The target is a gene expression modulator from Enterobacterales.

Target sequence: MQYARTMTKKDWLYILRQLRHKESLEKIIDKKNYELSDAELAVFWGAADHRLAELITGTLYDHVPVEIWRHVR

Starting nanobody binder, numbered sequentially along the chain: QVQLQESGGGLVQPGGSLRLSCAASGFTIGNNFVRWYRQAPGEEREFVAFILARGGFTNYADSVKGRFTISRDNGKNTLYLQMNSLKPEDTAVYFCVAYNSSGGASWGQGTQVTVSS

Predicted structure:
């Protein structure tokens, strides 16, 4: 059997873009911290970082520009 | 070589404070996702706190919220865990772990924190 597809950053970001509020995203980040393996978390956190930047700035990005990270806390 | 070195542990009375440091060498800590874990003898490793690489979002285990603060100094390539209002149940070996975007993890050797009256 082929292994189930490993979730990529893009796969996670697609799912996380369904969340419209920073607070909802923060709850999911909290939950996944306990559910995912260390390897899966590394990928998930990359997508979570990206989505937080989008929610804070109100803009969708294919790649978050370096200057935008200065505005994300 | 990629290394993490924890420091700042020790013996402290209940209610006291400690500041743990996790110094990175061989890689840039600010480009990695970083967690603190702790492990008491005979128990499983427990999540304590994490900080996201770029966005600076932080999160904490319920047992330490309001008492512990994770922070990062990219200029010193160092992660910190400020621990206030320490309790005997905080006694453990504390580890920092950095994860690269490929899922690889780098672990420190651990630093002992003992909270005892």
């Amino acid at each position: 059997m082929q292994y189930a597809r490993t979730m990529t950053k893009k796969d996670w970001l697609y799912i996380l873009r369904q969340l419209r509020h920073k607070e909802s995203l923060e709850k999911i980040i909290d939950k996944k911290n306990y559910e995912l393996s260390d390897a899966e978390l590394a990928v998930f956190w990359g997508a979570a970082d990206h989505r937080l930047a989008e929610l804070i700035t109100g803009t969708l990005y294919d790649h978050v520009p370096v200057e935008i990270w200065r505005h994300v806390r | 070589q990629v290394q993490l070195q924890e420091s700042g542990g020790g013996l402290v009375q209940p209610g006291g404070s400690l500041r743990l440091s996790c110094a990175a060498s061989g890689f840039t800590i600010g480009n990695n996702f970083v967690r603190w874990y702790r492990q008491a003898p005979g128990e499983e490793r427990e999540f304590v706190a994490f900080i996201l690489a770029r966005g600076g979002f932080t999160n904490y285990a319920d047992s330490v919220k309001g008492r512990f603060t994770i922070s990062r100094d990219n200029g010193k390539n160092t992660l910190y865990l400020q621990m206030n209002s320490l309790k005997p149940e905080d006694t453990a070996v504390y580890f920092c772990v950095a994860y690269n975007s490929s899922g690889g993890a780098s672990w420190g050797q651990g630093t002992q924190v003992t909270v005892s009256s």

All structures here are computer models, and the effects on binding are estimates that have not been tested by experiment.

## Mutant 1: N100I

The starting binder is the reference, and it has no reliable modeled position on the target, so its residues have no known contacts. N100I replaces a polar amide in its CDR3 loop with a branched hydrocarbon. Predicted effect on affinity: essentially none. The mutant also fails to settle on the target, and the reference stays.

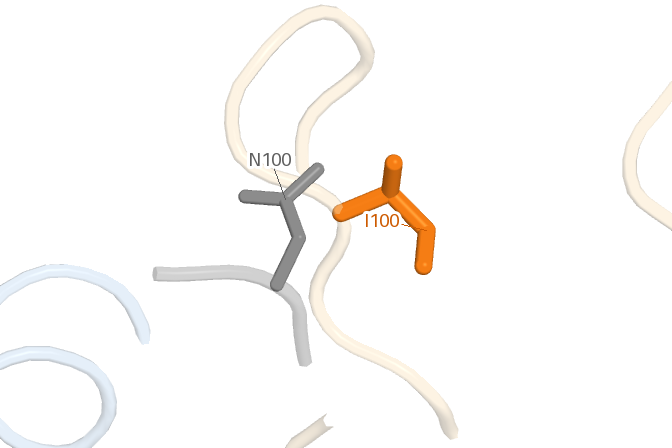
N100I in superimposed binders, with no target residue near enough to draw; close-ups show old side chains in gray, new ones in orange and target residues in blue. These views use one predicted model apiece and draw its polar contacts as dashes; the text goes by what most predictions agree on, which may be fewer bonds.

## Mutant 2: R35Y

R35Y exchanges a positive charge in the binder's CDR1 for an aromatic ring. If it is introduced, binding is predicted to weaken. Neither design docks reliably, so contacts cannot explain the loss, although the charge may be useful.

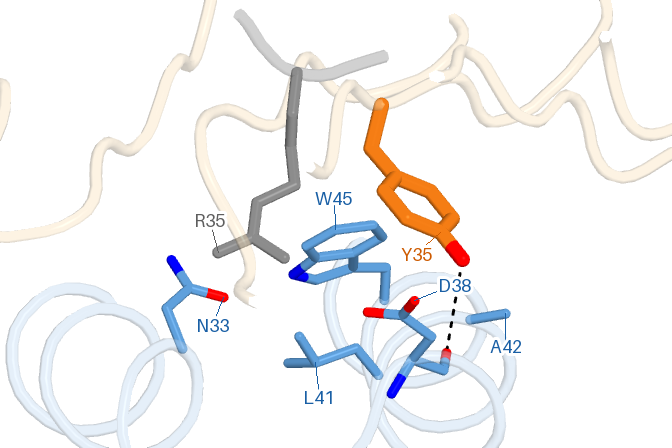
R35Y with target residues N33, D38, L41, A42 and W45.

## Mutant 3: F33I/F50I/G55D

F33I/F50I/G55D removes aromatic rings from CDR1 and CDR2 and puts an acid in place of a CDR2 glycine. Introduced into the reference, these mutations produce a predicted loss in binding. The placement remains uncertain, and their individual effects cannot be separated.

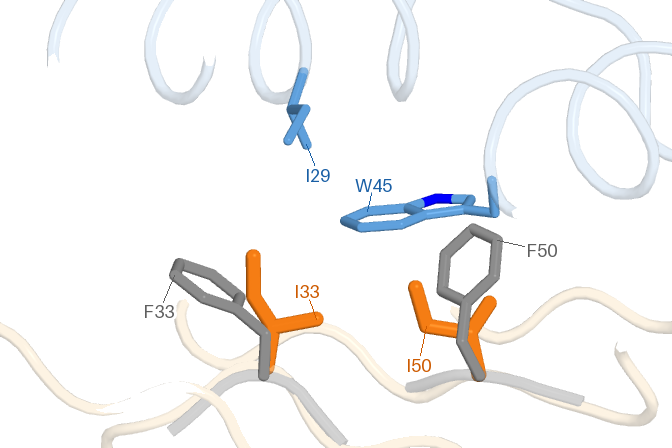
F33I and F50I in superimposed binders, with target I29 and W45.

## Mutant 4: L52Q

L52Q turns a hydrophobic CDR2 side chain into a polar one of similar size. The model flags this mutant as probably looser than the reference. Leucine's nonpolar surface may matter, but there is no dependable complex in which to check.

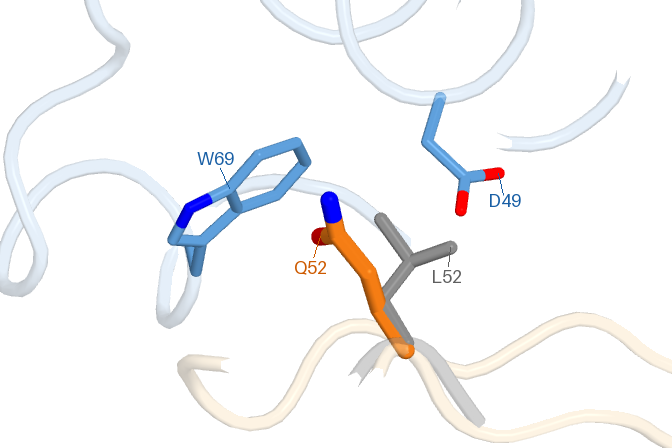
L52Q in superimposed binders, with target D49 and W69.

## Mutant 5: F33T/R54I/G103V

F33T/R54I/G103V places a beta-branched residue in each CDR, at the cost of a ring, a positive charge and a flexible glycine. Expected effect on affinity: detrimental. The binder still finds no definite orientation, and no single mutation can be blamed.

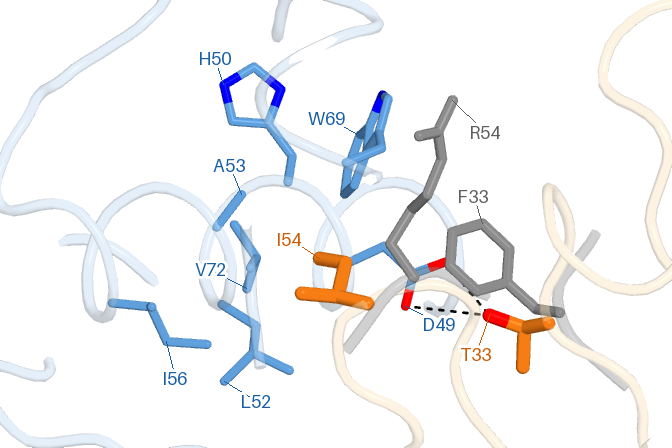
R54I and F33T in superimposed binders, with target residues including D49, L52, W69 and V72.

## Mutant 6: L52A/Y99F/G103D

L52A/Y99F/G103D shortens the CDR2 leucine, while in CDR3 it removes a hydroxyl and adds an acid. With these mutations, binding is expected to weaken. No trustworthy contacts emerge to say why.

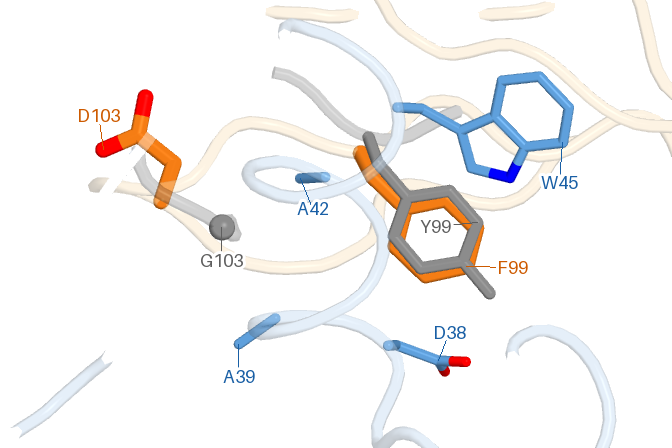
Y99F and G103D with target D38, A39, A42 and W45.

## Mutant 7: L52A/G55Q/G56S

L52A/G55Q/G56S is confined to CDR2, trimming the leucine and giving polar side chains to adjacent glycines. Together they produce a computed loss in binding, again without a settled complex. L52A is shared with the previous mutant, but it is never tested alone.

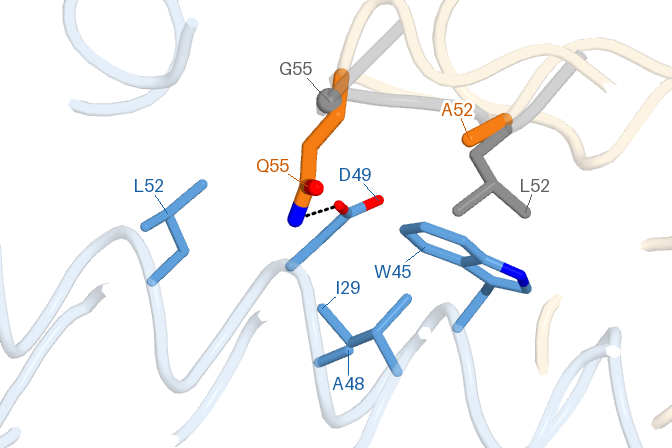
G55Q and L52A in superimposed binders, with target I29, W45, A48, D49 and L52.

## Mutant 8: F57Y

F57Y adds a hydroxyl to a CDR2 ring that so far has no assignable partner. This mutant is predicted to bind far more tightly than the reference.

The binder now takes up a well-defined position. Its Y57 rests against target E26, I29 and D30 and forms a hydrogen bond with D30. Tyrosine plausibly suits this mixed surface because its ring covers nonpolar atoms while its hydroxyl can donate a hydrogen bond to the carboxylate, which phenylalanine cannot do. The F57Y mutant becomes the reference.

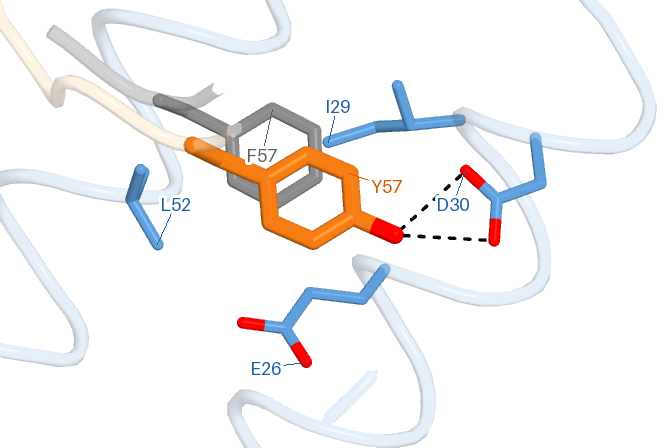
F57Y with target E26, I29, D30 and L52.

## Mutant 9: L52M

Binder L52 lies against the ring of target W45, and L52M makes this side chain longer and more flexible. Predicted effect on affinity: detrimental.

M52 keeps W45 and also reaches target I29, A48 and D49, so lost contacts do not explain the result. Methionine may fit less snugly, or pay more to be held still. The reference keeps leucine.

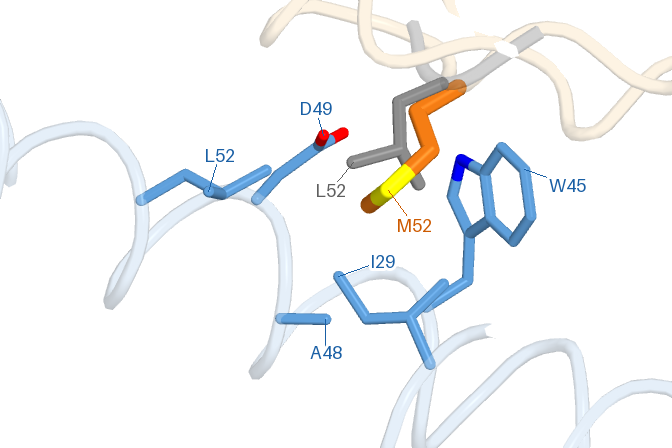
L52M with target I29, W45, A48, D49 and L52.

## Mutant 10: Y99D

In CDR3, binder Y99 leans on target D38 and A42 and hydrogen-bonds to D38. If Y99D is introduced, binding is predicted to weaken sharply.

The complex loses its defined arrangement. Aspartate probably fails in two ways, since it lacks the ring's packing surface and brings a negative charge toward an acid that previously had a hydrogen-bond donor. The mutation is dropped.

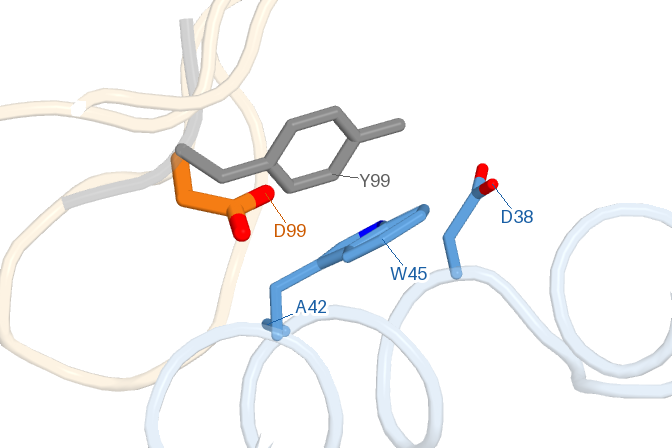
Y99D in superimposed binders, with target D38, A42 and W45.

## Mutant 11: F33V/F50E/R54N

F33V/F50E/R54N alters several contact residues at once. Binder F33 touches target A42 and W45, and F50 covers target I29, N33 and W45. Binder R54 lies against target W69 and makes a backbone hydrogen bond with D49. The combination produces a large predicted loss in binding.

No reliable docking survives. Stripping aromatic cover from W45 and putting a charge on a largely nonpolar patch are plausible causes, though this mutant cannot apportion the damage. The reference is unchanged.

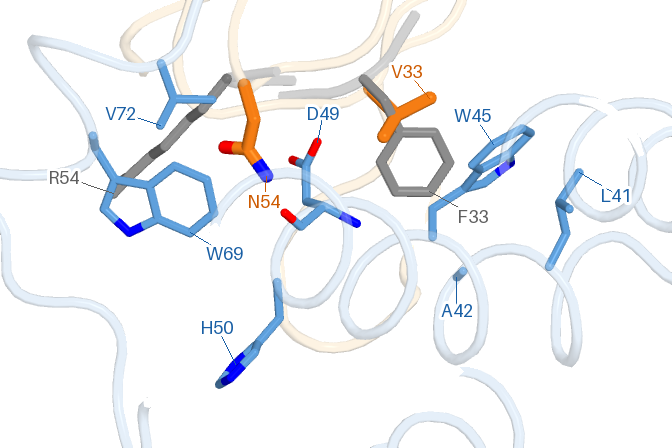
R54N and F33V in superimposed binders, with target residues including A42, W45, D49 and W69.

## Mutant 12: F33I

F33I, now on its own, replaces the binder ring that touches target A42 and W45 with a branched aliphatic group. The model flags it as probably much looser than the reference.

I33 still meets W45 but no longer A42, and the hydrogen bond from binder Y99 to target D38 disappears. Hydrophobicity alone is evidently insufficient here. A flat ring may fit beside the tryptophan better and help keep neighboring residues aligned. F33 stays.

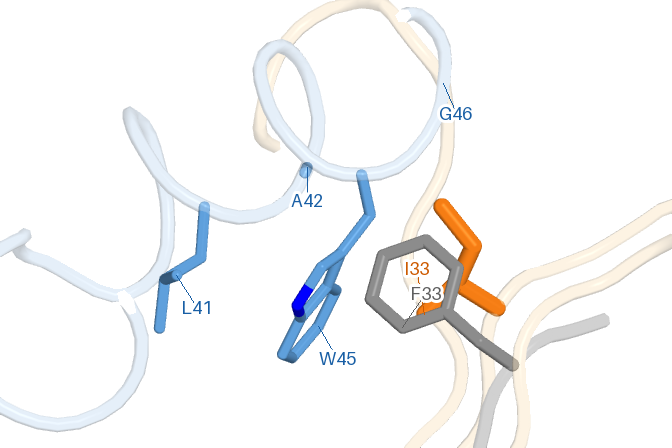
F33I with target L41, A42, W45 and G46.

## Mutant 13: G55T

Binder G55 engages target D49 through a backbone hydrogen bond, and G55T gives it a small side chain bearing a hydroxyl. Expected effect on affinity: strongly beneficial.

T55 retains the backbone bond, adds a side-chain hydrogen bond to D49, and nestles against target D49 and L52. Nearby, binder R54 gains contact with D49, while Y57 picks up target L52 and gives up its packing against D30. Threonine likely works by offering a donor to the acid and a methyl to the nonpolar surface next to it, and it may also stiffen the loop. G55T joins F57Y in the reference.

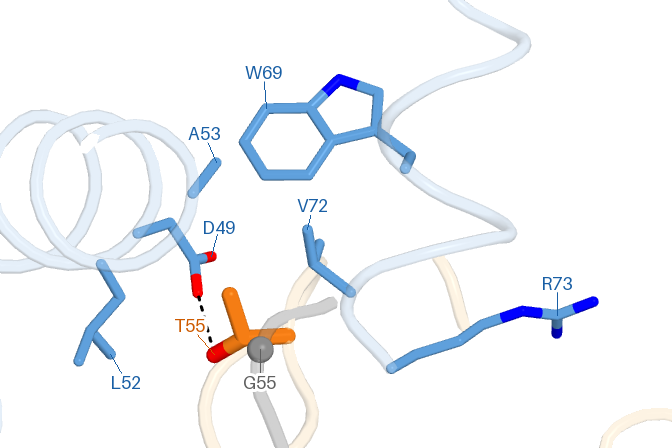
G55T with target residues including D49, L52, A53 and W69.

## Mutant 14: F33H

In the current reference, binder F33 rests on target W45. F33H substitutes a smaller, more polar ring. If it is introduced, binding is predicted to improve.

H33 keeps the W45 contact, while a salt bridge between binder framework residue R45 and target D38 is lost, so the contacts do not account for the gain. One possibility is that histidine preserves a flat face for the tryptophan while better suiting the acidic surroundings. F33H is carried forward.

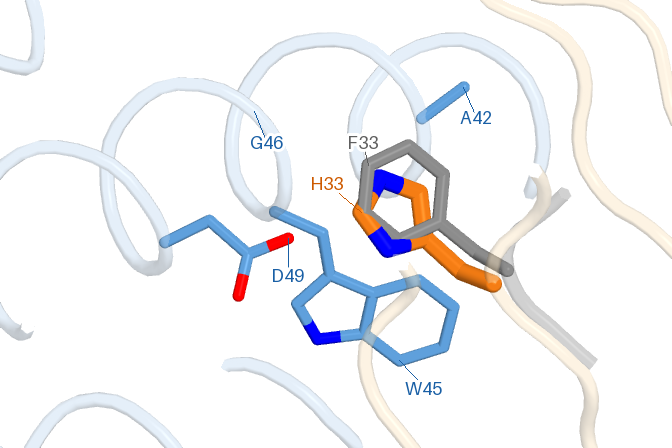
F33H with target A42, W45, G46 and D49.

## Mutant 15: G30E/R54K/G56L

G30E/R54K/G56L spans CDR1 and CDR2. Binder G30 makes a backbone hydrogen bond with target R73, and G56 has no persistent partner. Binder R54 touches target D49 and W69 and has a backbone bond with D49. Introduced into the reference, the mutations produce a predicted gain in binding.

E30 only grazes R73. K54 keeps the arginine's contacts and adds a backbone hydrogen bond with R73, L56 settles against R73, and binder T55 now reaches W69. Closer packing of CDR2 around the target's C-terminal end may explain the gain, but no mutation can be credited individually. All three enter the reference.

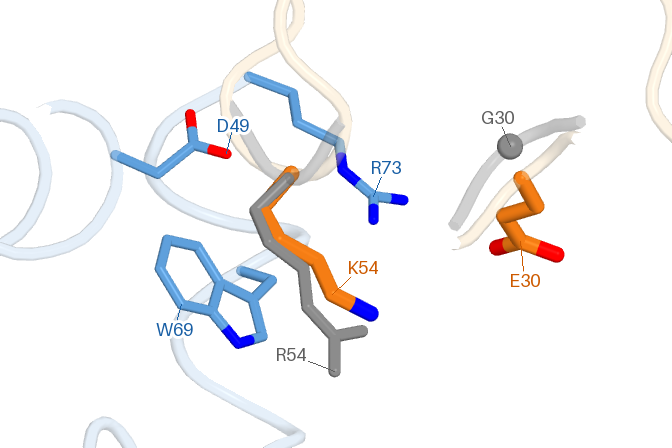
R54K and G30E with target D49, W69 and R73.

## Mutant 16: Y57K

Binder Y57 lies across target E26, I29 and L52 and hydrogen-bonds to D30. Y57K trades its ring for a flexible chain with a positive tip. The prediction flags this mutant as probably indistinguishable from the reference.

K57 touches the same residues and forms a salt bridge with D30. Unlike phenylalanine, both tyrosine and lysine combine a nonpolar body with a donor at the end, which may be what this site needs. The charge brings no clear advantage, so Y57 stays.

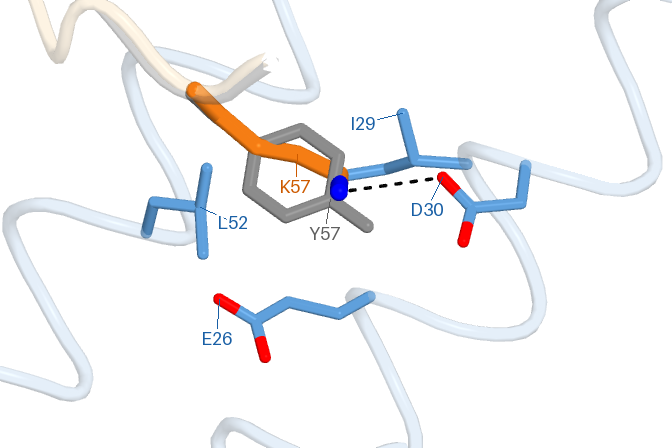
Y57K with target E26, I29, D30 and L52.

## Mutant 17: L52N

Binder L52 now sits against target W45 and D49, and L52N replaces it with a short polar amide. Predicted effect on affinity: severely detrimental.

The binder no longer holds a dependable position. An amide is costly to remove from water and probably covers the tryptophan poorly, a reading consistent with the earlier L52Q result. Leucine is retained.

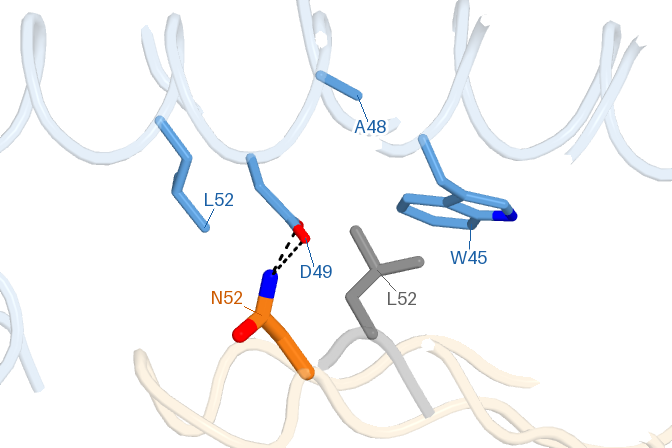
L52N with target W45, A48, D49 and L52.

## Mutant 18: L52F/L56A/Y99M

L52F/L56A/Y99M enlarges binder L52, which meets target W45 and D49, and shortens L56, which meets target R73. It also replaces Y99, which touches target D38, A42 and W45 and hydrogen-bonds to D38. With these mutations, binding is expected to weaken greatly.

F52 extends to target I29 and A48, A56 loses R73, and M99 keeps the packing but not the hydrogen bond. Binder H33 gains contact with target D49, but binder R35 loses its hydrogen bonds to target N33, and binder F47 leaves target Y34. The larger ring may push the binder out of register, although the other mutations could matter as much. None is kept.

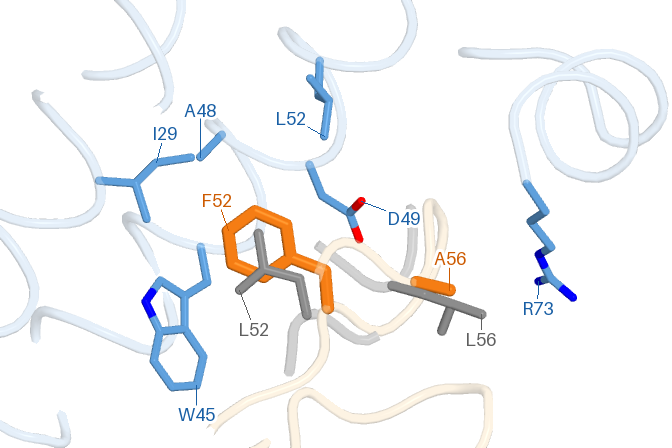
L52F and L56A with target residues including I29, W45, D49 and R73.

## Mutant 19: H33Y

Binder H33 rests on target W45, and H33Y supplies a larger ring with a hydroxyl. Introduced into the reference, it produces a predicted loss in binding.

Y33 keeps W45 and both touches and hydrogen-bonds to target D49, so the contacts alone do not explain the decline. CDR2 already engages D49, and tyrosine may crowd that arrangement. Histidine stays.

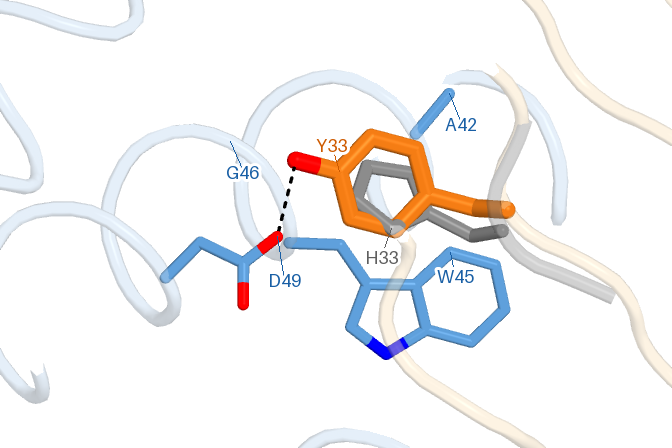
H33Y with target A42, W45, G46 and D49.

## What this target wants from a binder

The best design is mutant 15, which carries G30E/F33H/R54K/G55T/G56L/F57Y. It has a confidently modeled interface and is predicted to bind far better than the starting nanobody.

Final sequence: QVQLQESGGGLVQPGGSLRLSCAASGFTIENNHVRWYRQAPGEEREFVAFILAKTLYTNYADSVKGRFTISRDNGKNTLYLQMNSLKPEDTAVYFCVAYNSSGGASWGQGTQVTVSS

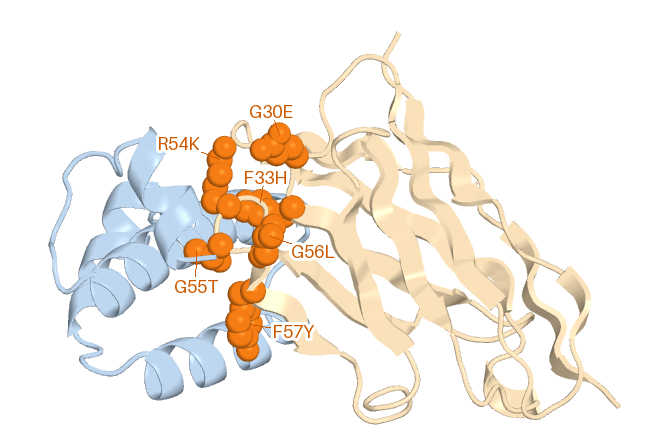
The whole final complex, with the target in pale blue, the binder in pale orange and the side chains that differ from the start as orange spheres.

The predictions favor well-fitted cover for target W45, supplied by binder H33, R35, F50, L52 and Y99. Position 33 does best with a compact ring: histidine outperforms phenylalanine and tyrosine, and isoleucine fares badly. Position 52 prefers leucine to both the longer methionine and the polar amides.

They also favor hydrogen-bond donors facing the target's acids. Tyrosine or lysine at binder position 57 serves target D30, which binder N59 also engages. Threonine at 55 serves target D49. Tyrosine at 99 and arginine at 35 serve target D38, with R35 also bonding to target N33.

At the edges, binder F47 rests on target N33 and Y34, while binder K54 and L56, introduced together, meet target W69 and R73 respectively. Binder R72 sits near target R73, a possible repulsion that no mutant tests.

The models argue against an acid at binder position 99, a polar side chain at 52 and the loss of the ring at 33. They also caution against adding bulk merely to gain contacts, since L52M and H33Y each touch more of the target yet are predicted to bind less well.